# A nanobody against the helical face of a sigma-70 factor

The site on this RNA polymerase sigma-70 factor from Rhodospirillales poses a problem of mixed chemistry. Leucines, valines and isoleucines lie among charged side chains, on several helices and an adjoining loop. A nanobody must cover the nonpolar surface while giving partners to the polar groups it shields from water.

Target sequence: MQSGTPETDAALLRRIKAGDAAATALLVDQYLDRIVSYAFRMLSDRAEAEDVAQDTFIRLWRNLDKWRAEAPLIHWLHRVAYNLCIDRLRKKKPVSLEVTGEPADPFQNPAAALLGVELSEAVRAAIEELPDRQRAAIVFVHQEGMGNIETAAIMEISVEAVESLLSRGRRALRKSLAALRPELEGEI

Starting nanobody: QVQLVESGGGLVQPGGSLRLSCVASGFDISFFTWNWFRQAPGKEREFVAGVELGFFLLYYADSVKGRFTVSRDDAKNTVYLQMNSLKPEDTGVYYCKRNMFFWKRALWGQGTQVTVSS

A model of the two together, with the target as the first chain:
């Protein structure tokens, strides 16, 4: 989006603080879908992703007076959303009880009818199987278009750690999605 | 205002090339799953190409693989479908579609006509 500088974000937030409903709508239109999409990739649960997005924006509204235009707003929003997702994922404990009929590899039957819907489901399942930090890095870099330095800052880890997470996550995705034979474009 | 506008269709001879554009307004193209579909007269819409995880994962229908390429221009907020070695079977209305996560409906463009005629 053509906005997203600290200066343009600050101007928008000042209008919102002054009660400008049009500015609120613009901010939501600009950022909500990105945060919901990010949370969905992390949690694989629509209701939880919507809750994370709602909580993220509620925290923004409650901190309008304290927010400073030192970085693009989207970075702050992603940091909040990331932490909320990680907190939710850490609270989920695998139940080690025998689950009869353990889920088969979702790619065991790569149907020739992987036309849109089934493709999206296969990719979601592959992302869900990634370890949490690999998943976060993959989504920040490949879906959100963030650089490694920005991703490292949000995740509060080193750039080298981001590079390692990306390398492992990309390899895992290639393996999981091998039956679909995707073509890779943004592999740098 | 959130919309998709396709363009670049037209009449072309077999073996020719066209590049379709899908211009997005009101959102950034990088953050969504994208699909190209086409619909021949009297037939149902069929999948042509798809994009997942931004443009990291690209998928093509077998009938167009090797001939069609999806790309983007972030500065123009535009997704492209480059169509080479066109065949009469490629005739139809081509639609750009943004897949929507769960709480919004998928967003379709209005379509652009491609006619491959000898």
């Amino acid at each position: 989006m053509q906005s997203g500088t600290p200066e343009t974000d600050a101007a928008l937030l000042r209008r919102i603080k002054a009660g400008d409903a049009a500015a609120t709508a613009l901010l939501v239109d600009q950022y909500l879908d990105r945060i919901v999409s990010y949370a969905f990739r992390m949690l694989s649960d629509r209701a939880e992703a919507e809750d994370v997005a709602q909580d993220t924006f509620i925290r923004l509204w409650r901190n309008l007076d304290k927010w400073r235009a030192e970085a693009p707003l989207i970075h702050w929003l992603h940091r909040v959303a990331y932490n909320l997702c990680i907190d939710r994922l850490r609270k989920k404990k695998p139940v080690s009880l025998e689950v009869t009929g353990e889920p088969a590899d979702p790619f065991q039957n790569p149907a020739a009818a992987l036309l849109g819907v089934e493709l999206s489901e296969a990719v979601r399942a592959a992302i869900e199987e990634l370890p949490d930090r690999q998943r976060a890095a993959i989504v920040f870099v490949h879906q959100e278009g963030m650089g490694n330095i920005e991703t490292a800052a949000i995740m509060e880890i080193s750039v080298e750690a981001v590079e390692s997470l990306l390398s492992r996550g990309r390899r895992a995705l290639r393996k999981s999605l091998a039956a679909l034979r995707p073509e890779l474009e943004g592999e740098i | 205002q959130v919309q998709l506008v396709e363009s670049g269709g037209g009449l072309v001879q077999p073996g020719g090339s066209l590049r379709l554009s899908c211009v997005a307004s009101g959102f950034d193209i990088s953050f969504f799953t994208w699909n190209w579909f086409r619909q021949a007269p009297g037939k149902e819409r069929e999948f042509v190409a798809g994009v997942e995880l931004g443009f990291f994962l690209l998928y093509y229908a077998d009938s167009v693989k090797g001939r069609f390429t999806v790309s983007r221009d972030d500065a123009k907020n535009t997704v492209y479908l480059q169509m080479n070695s066109l065949k009469p079977e490629d005739t139809g209305v081509y639609y750009c579609k943004r897949n929507m996560f769960f709480w919004k409906r998928a967003l379709w463009g209005q379509g652009t006509q491609v006619t491959v005629s000898s």

Numbering runs sequentially along each chain, without an antibody numbering scheme. All structures here are computed, and every outcome comes from comparing modelled interfaces rather than from measurement. Each variant is built on the reference, the best design so far, and mutations are always in the binder.

## The margins of the site and the CDR2 loop

Relative to the reference, Ser30Gly/Asn35Tyr/Arg98Tyr is predicted to bind far worse. Binder Ser30 and Asn35 only graze target Gln143 and Gly116, respectively, and Arg98 has no lasting contact. The variant cannot be placed reliably on the target, a loss these sparse contacts do not explain.

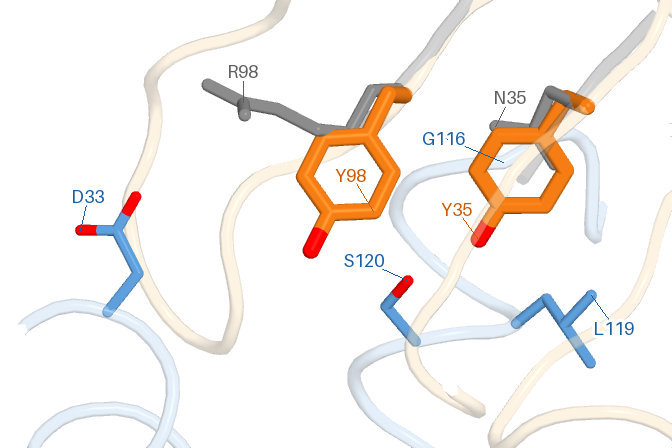
Asn35Tyr and Arg98Tyr overlaid on the reference pose near target Asp33, Gly116, Leu119 and Ser120, with old side chains gray, new ones orange and target residues blue. These views use one predicted model apiece and draw its polar contacts as dashes; the text follows the consensus of the predictions, so the two can differ.

Swapped into the reference, Ser30Leu/Leu53Trp/Phe55Tyr severely impairs predicted binding. Binder Leu53 rests against target Ile127, while Ser30 and Phe55 are marginal to the interface. No clear binding mode survives. An indole may be too bulky at 53, although the three mutations cannot be separated.

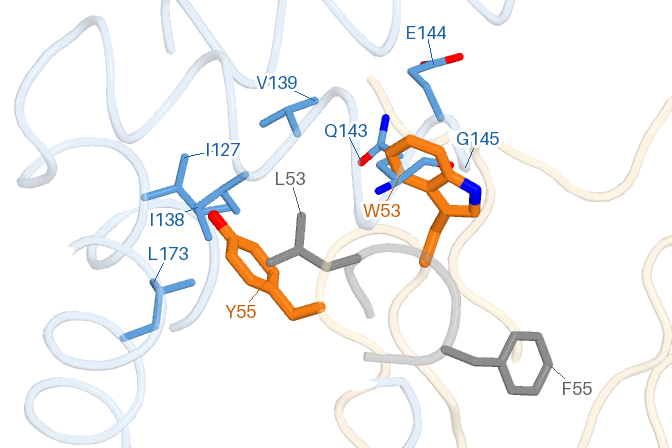
Leu53Trp and Phe55Tyr overlaid on the reference pose, with target Ile127, Ile138, Val139 and Gln143.

## Aromatic contacts in CDR3 and CDR2

The Trp103Tyr variant is judged a worse binder than the reference in the model. The tryptophan in CDR3 lies against target Leu32, Val36 and Glu50, whereas the tyrosine variant has no dependable pose. A single phenolic ring probably cannot replace the broad surface of the indole.

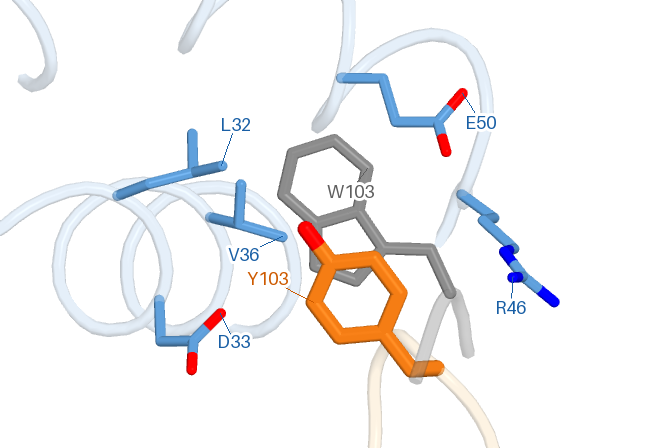
Trp103Tyr with target Leu32, Asp33, Val36 and Glu50.

Compared with the reference, Gly54Asp/Tyr59His/Phe101Tyr produces much looser predicted binding. Binder Gly54 skims target His142 and Gln143, Tyr59 covers target Leu119, Leu180 and Pro182, and Phe101 meets target Ser37 and Phe40. The new complex is poorly defined. A polar imidazole on the nonpolar patch, or a carboxylate where there was no side chain, could be responsible.

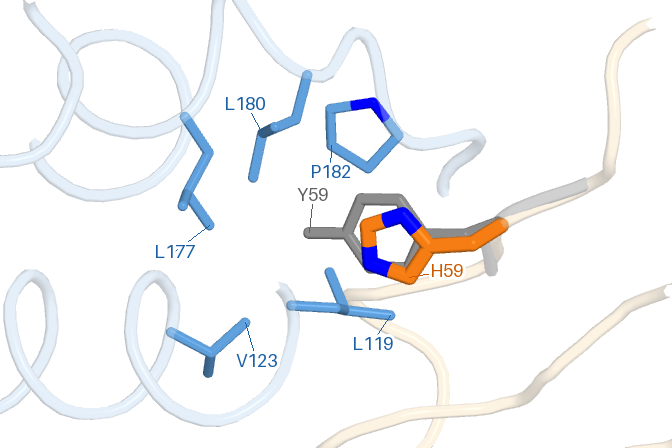
Tyr59His overlaid on the reference pose, with target Leu119, Val123, Leu180 and Pro182.

Leu53Phe/Phe102His is classed by prediction as strongly affinity-reducing. Binder Phe102 ordinarily lies against target Phe40 and Arg46, hydrogen-bonding to the latter through its backbone. Histidine offers less hydrophobic surface there, and phenylalanine at 53 may crowd target Ile127. With no trustworthy pose, both explanations remain open.

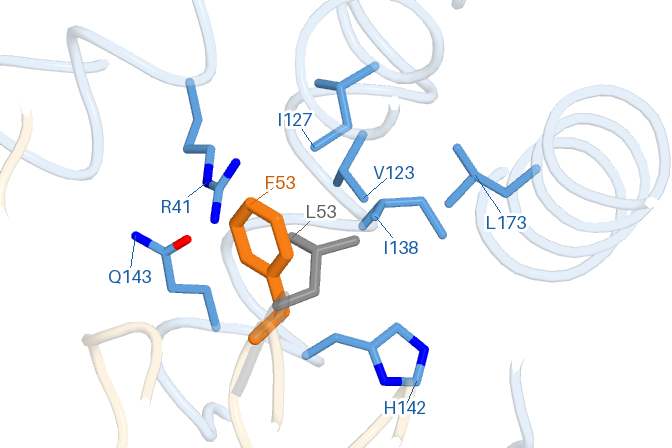
Leu53Phe overlaid on the reference pose, with target Val123, Ile127, Ile138 and His142.

## CDR1 and the helix bearing target Asp33

Once Gly26Arg/Phe31Tyr is introduced, the nanobody is expected to bind about as tightly as the reference. Arg26 forms a salt bridge with target Asp29, where glycine had no steady partner. Tyr31 exchanges target Glu144 for Asp33 and adds hydrogen bonds to Arg34, which the phenylalanine already touched.

Elsewhere, binder Gly54 gains a backbone hydrogen bond with target His142 and binder Met100 reaches target Asp33, but binder Trp103 leaves target Val36. The new polar bonds may merely repay the cost of displacing water. The reference is unchanged.

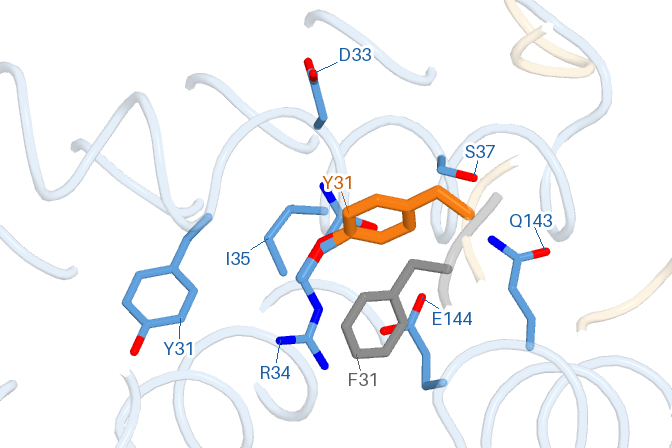
Phe31Tyr with target Asp33, Arg34, Ser37 and Glu144.

Relative to the reference, Phe31Ile is predicted to bind better. Isoleucine keeps the contact with target Arg34, gives up Glu144 and adds Asp33 and Ser37. Binder Phe32 loses target Asp33, while binder Asp62 gains a salt bridge with target Arg181. The compact, branched side chain seems to sit closer along the helix, perhaps reseating the whole nanobody. This variant becomes the reference.

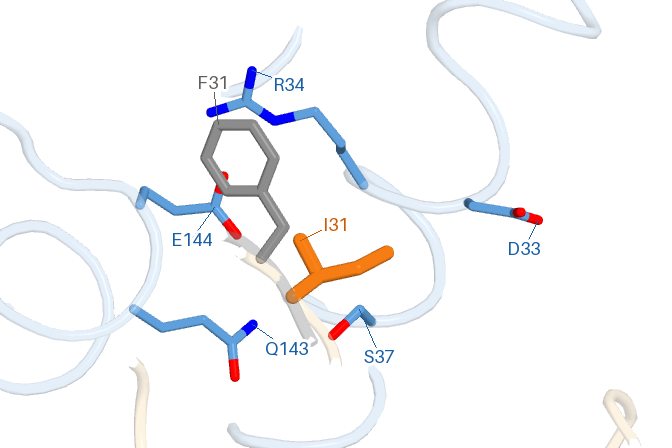
Phe31Ile with target Asp33, Arg34, Ser37 and Glu144.

## Around target Arg41 and Ile127

Swapped into the reference, Thr33Glu/Gly54His greatly impairs modelled binding. Binder Thr33 only brushes target Arg41 and Ser120, as Gly54 does target His142 and Gln143. The variant finds no convincing placement. Light contact need not mean spare room, and the glycine may also permit a backbone shape that CDR2 needs.

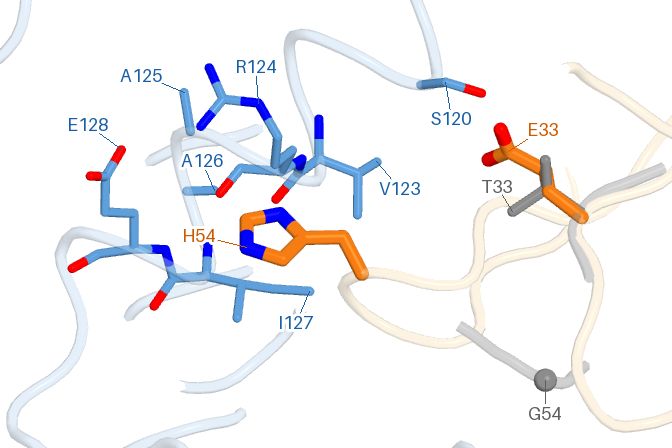
Gly54His and Thr33Glu overlaid on the reference pose, with target Ser120, Val123, Arg124 and Ile127.

Against the reference, the computed binding of Thr33Ser/Glu52Ser/Lys97Trp is judged far worse. Binder Glu52 forms a salt bridge with target Arg41, hydrogen-bonds to Ser120 and touches Val123. Serine has neither its charge nor its reach, a plausible reason that no firm pose emerges. Thr33 and Lys97 make little or no contact, but could matter indirectly.

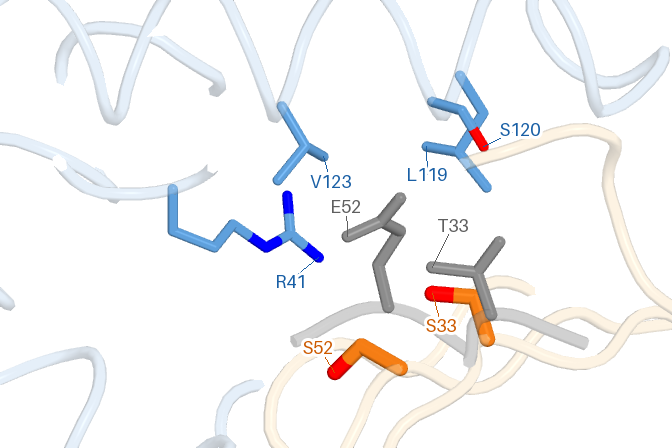
Glu52Ser and Thr33Ser overlaid on the reference pose, with target Arg41, Leu119, Ser120 and Val123.

Leu53Val, compared with the reference, produces far looser binding in the prediction. The leucine touches target Ile127 and His142, and shortening it by one carbon leaves the complex without a reliable geometry. Valine is also nonpolar but branches nearer the backbone, so reach and shape appear essential here.

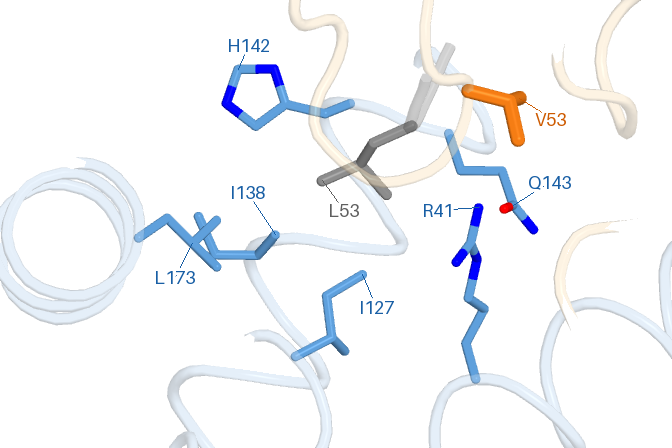
Leu53Val overlaid on the reference pose, with target Ile127, Ile138, His142 and Leu173.

The predicted classification of Ile31Leu/Leu53Arg is strongly affinity-reducing. Leucine at 31 alters the branching beside target Asp33, Arg34 and Ser37, while arginine at 53 brings a charge toward target Ile127. The resulting pose is uncertain. Burying that charge is the likelier problem, though neither mutation is isolated.

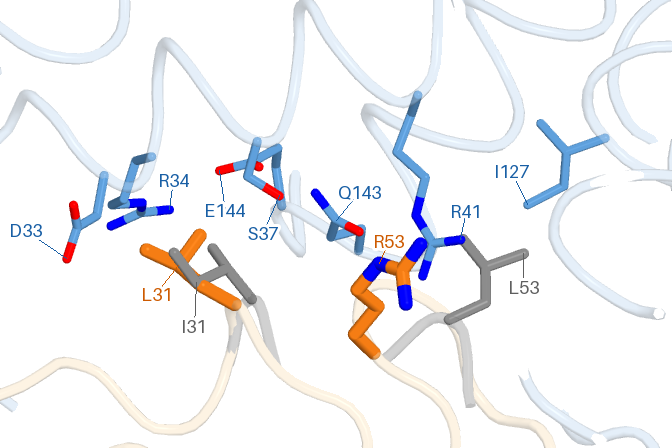
Leu53Arg and Ile31Leu overlaid on the reference pose, with target Asp33, Arg34, Ser37 and Ile127.

## CDR2 along the target's C-terminal loop

Once Leu57Met/Leu58His/Tyr59Phe is introduced, the nanobody becomes a tighter predicted binder. Met57 retains target Leu177 and trades Val123 for Leu184. His58 preserves the backbone hydrogen bond with target Glu183 and also lies against that residue. Phe59 adds target Val123 to Leu119, Leu180 and Pro182, and binder Glu52 settles against target Ser120.

A flexible methionine and a ring without a hydroxyl plausibly suit this oily patch, but the gain belongs to the set. All three mutations enter the reference.

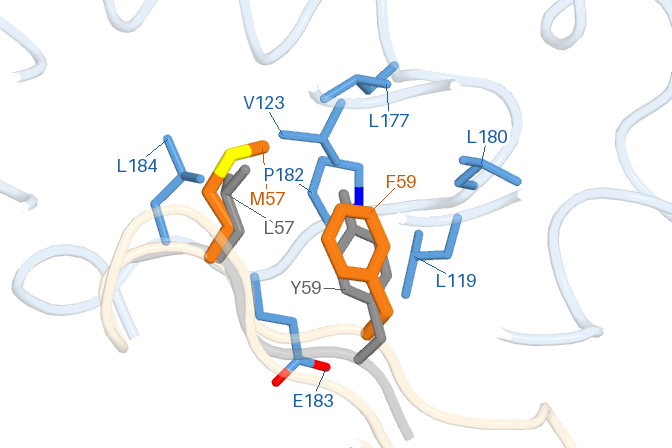
Tyr59Phe and Leu57Met with target Leu119, Val123, Leu177, Leu180, Pro182 and Leu184.

Relative to the new reference, Phe56Asn/Trp103Tyr is expected to bind far worse. Binder Phe56 contacts target His142, Arg170 and Leu184 and shares a backbone hydrogen bond with Glu185, while Trp103 touches target Val36. No credible pose remains. Trp103Tyr was already unfavorable alone, and the small amide at 56 probably compounds the loss of packing.

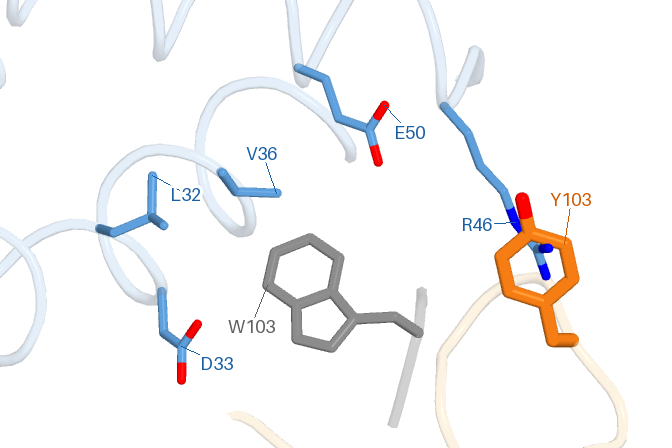
Trp103Tyr overlaid on the reference pose, with target Leu32, Asp33, Val36 and Glu50.

## Contacts across the three CDR loops

Swapped into the reference, Gly54Leu/Phe56Tyr/Phe102Leu sharply impairs expected binding. Binder Phe102 by now spans target Val36, Phe40, Arg46 and Glu50, and leucine lacks its flat face. The other mutations add bulk and a hydroxyl near target His142. Any of these could explain why the variant has no settled position.

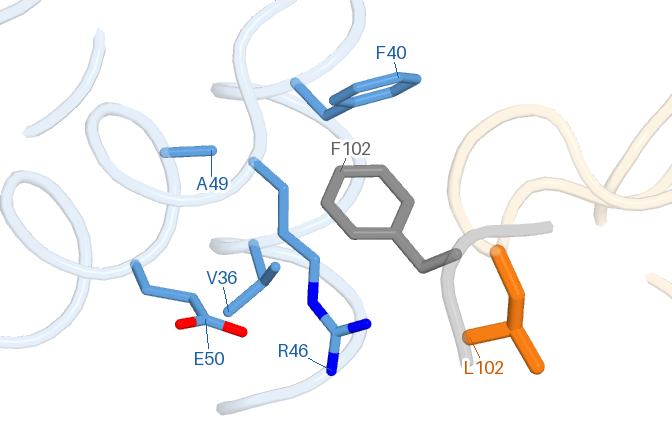
Phe102Leu with target Val36, Phe40, Arg46, Ala49 and Glu50.

The Ile31Asn/Leu53Trp variant is judged far worse than the reference in modelled binding. Binder Ile31 lies against target Asp33 and Arg34, and Leu53 fits among target Ile127, Ile138 and His142. The variant cannot be positioned with confidence. Tryptophan may again overfill that space, although the polar residue at 31 could contribute.

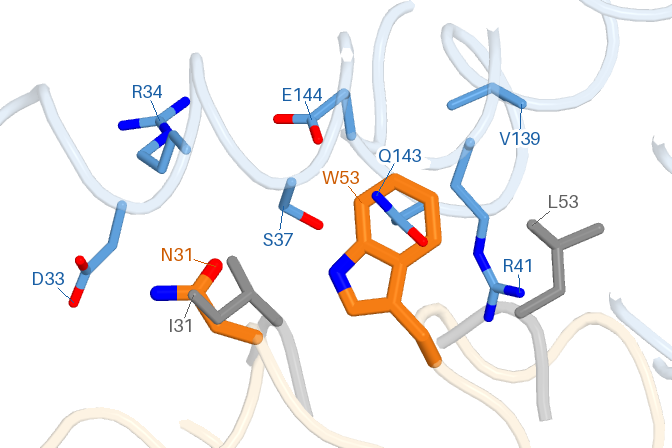
Leu53Trp and Ile31Asn overlaid on the reference pose, with target Asp33, Arg34, Val139 and Gln143.

Compared with the reference, Ile31Met/Phe59Arg/Phe102Met produces much weaker computed binding, with no well-defined complex. Arginine directs a charge at the patch of target Leu119, Val123, Leu180 and Pro182, which offers no acidic side chain. The methionines replace more rigid groups beside target Arg34 and Phe40, and may add to the cost.

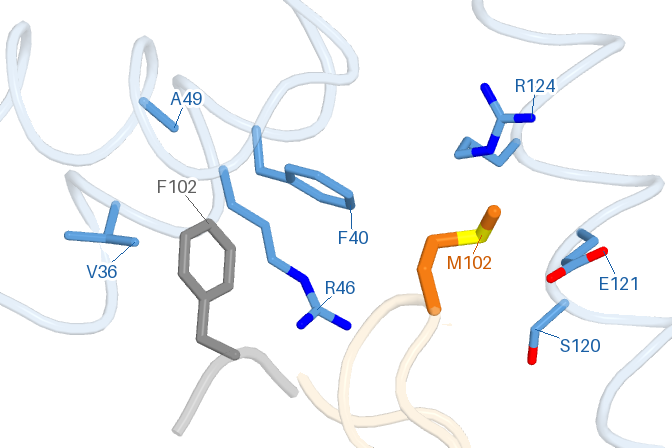
Phe102Met overlaid on the reference pose, with target Val36, Phe40, Arg46 and Ala49.

Glu52Ile/Phe101Asn is classed as strongly affinity-reducing in the model. Isoleucine cannot reproduce the glutamate's bonds to target Arg41 and Ser120, and asparagine removes the ring beside target Ser37. The pose is again unresolved. Both variants lacking Glu52 fare badly, which suggests that its carboxylate matters, though each carries other mutations.

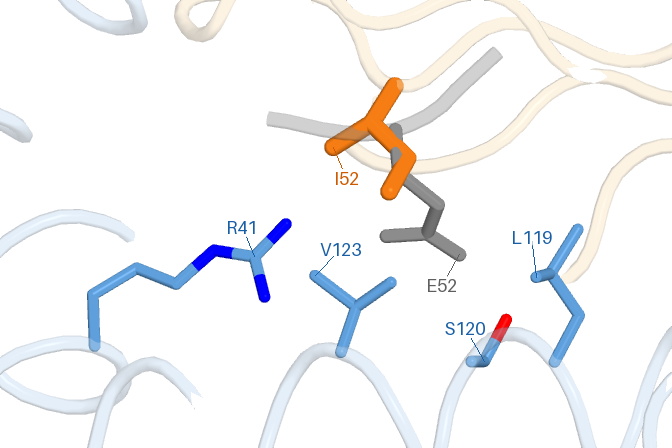
Glu52Ile overlaid on the reference pose, with target Arg41, Leu119, Ser120 and Val123.

Once Phe101Tyr/Phe102Tyr is introduced, the nanobody is predicted to bind more tightly. Tyr101 replaces contact with target Ser37 by a hydrogen bond to Arg41, and Tyr102 retains target Val36, Phe40, Arg46 and Glu50. Binder Asn99 gains a hydrogen bond to target Ser120, and binder Trp103 reaches target Ser37.

The tyrosines seem to add polar bonding while preserving aromatic surface, although neither is tested alone. The earlier loss with Phe101Tyr may therefore reflect its companion mutations. Both tyrosines are carried forward.

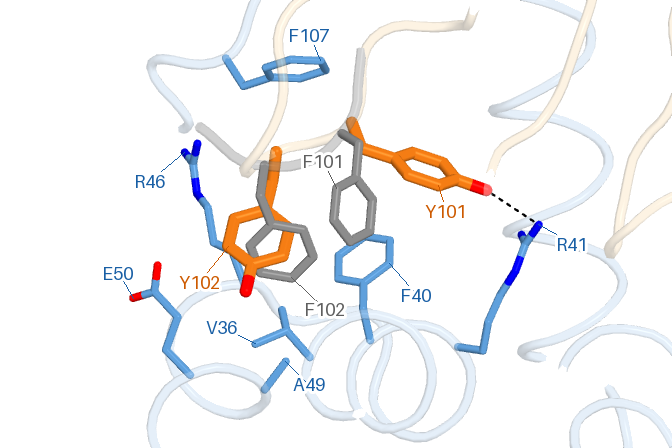
Phe102Tyr and Phe101Tyr with target Val36, Phe40, Arg41, Arg46 and Glu50.

## The assembled interface

The best design overall carries Phe31Ile/Leu57Met/Leu58His/Tyr59Phe/Phe101Tyr/Phe102Tyr. Its modelled interface is well defined, and its predicted binding is far better than that of the starting nanobody.

Final nanobody: QVQLVESGGGLVQPGGSLRLSCVASGFDISIFTWNWFRQAPGKEREFVAGVELGFFMHFYADSVKGRFTVSRDDAKNTVYLQMNSLKPEDTGVYYCKRNMYYWKRALWGQGTQVTVSS

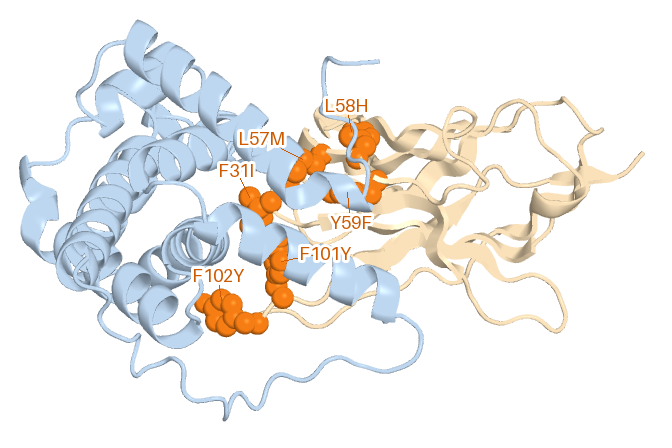
The whole final complex, with the target pale blue, the binder pale orange and the side chains that differ from the start as orange spheres.

The predictions favor closely fitted nonpolar side chains in CDR2. Leucine at 53 nestles among target Ile127, Ile138, Val139 and His142. Phenylalanine at 56, methionine at 57 and phenylalanine at 59 cover the surface running from target Leu119 and Val123 to Leu184. Backbone hydrogen bonds from binder positions 56 and 58 hold target Glu185 and Glu183.

On the other side, they favor a compact isoleucine at 31, tyrosines at 101 and 102, and tryptophan at 103. The target's charges find specific binder partners: Glu52 and Tyr101 for Arg41, Asp62 for Arg181, and Lys104 for Asp33.

The clearest changes to avoid are shortening Leu53 and shrinking Trp103, each predicted to be unfavorable alone. Evidence from combined mutations also argues against bulk or charge at 53, a side chain at 54, a basic residue at 59, loss of the Glu52 carboxylate, and nonaromatic residues or histidine at 102.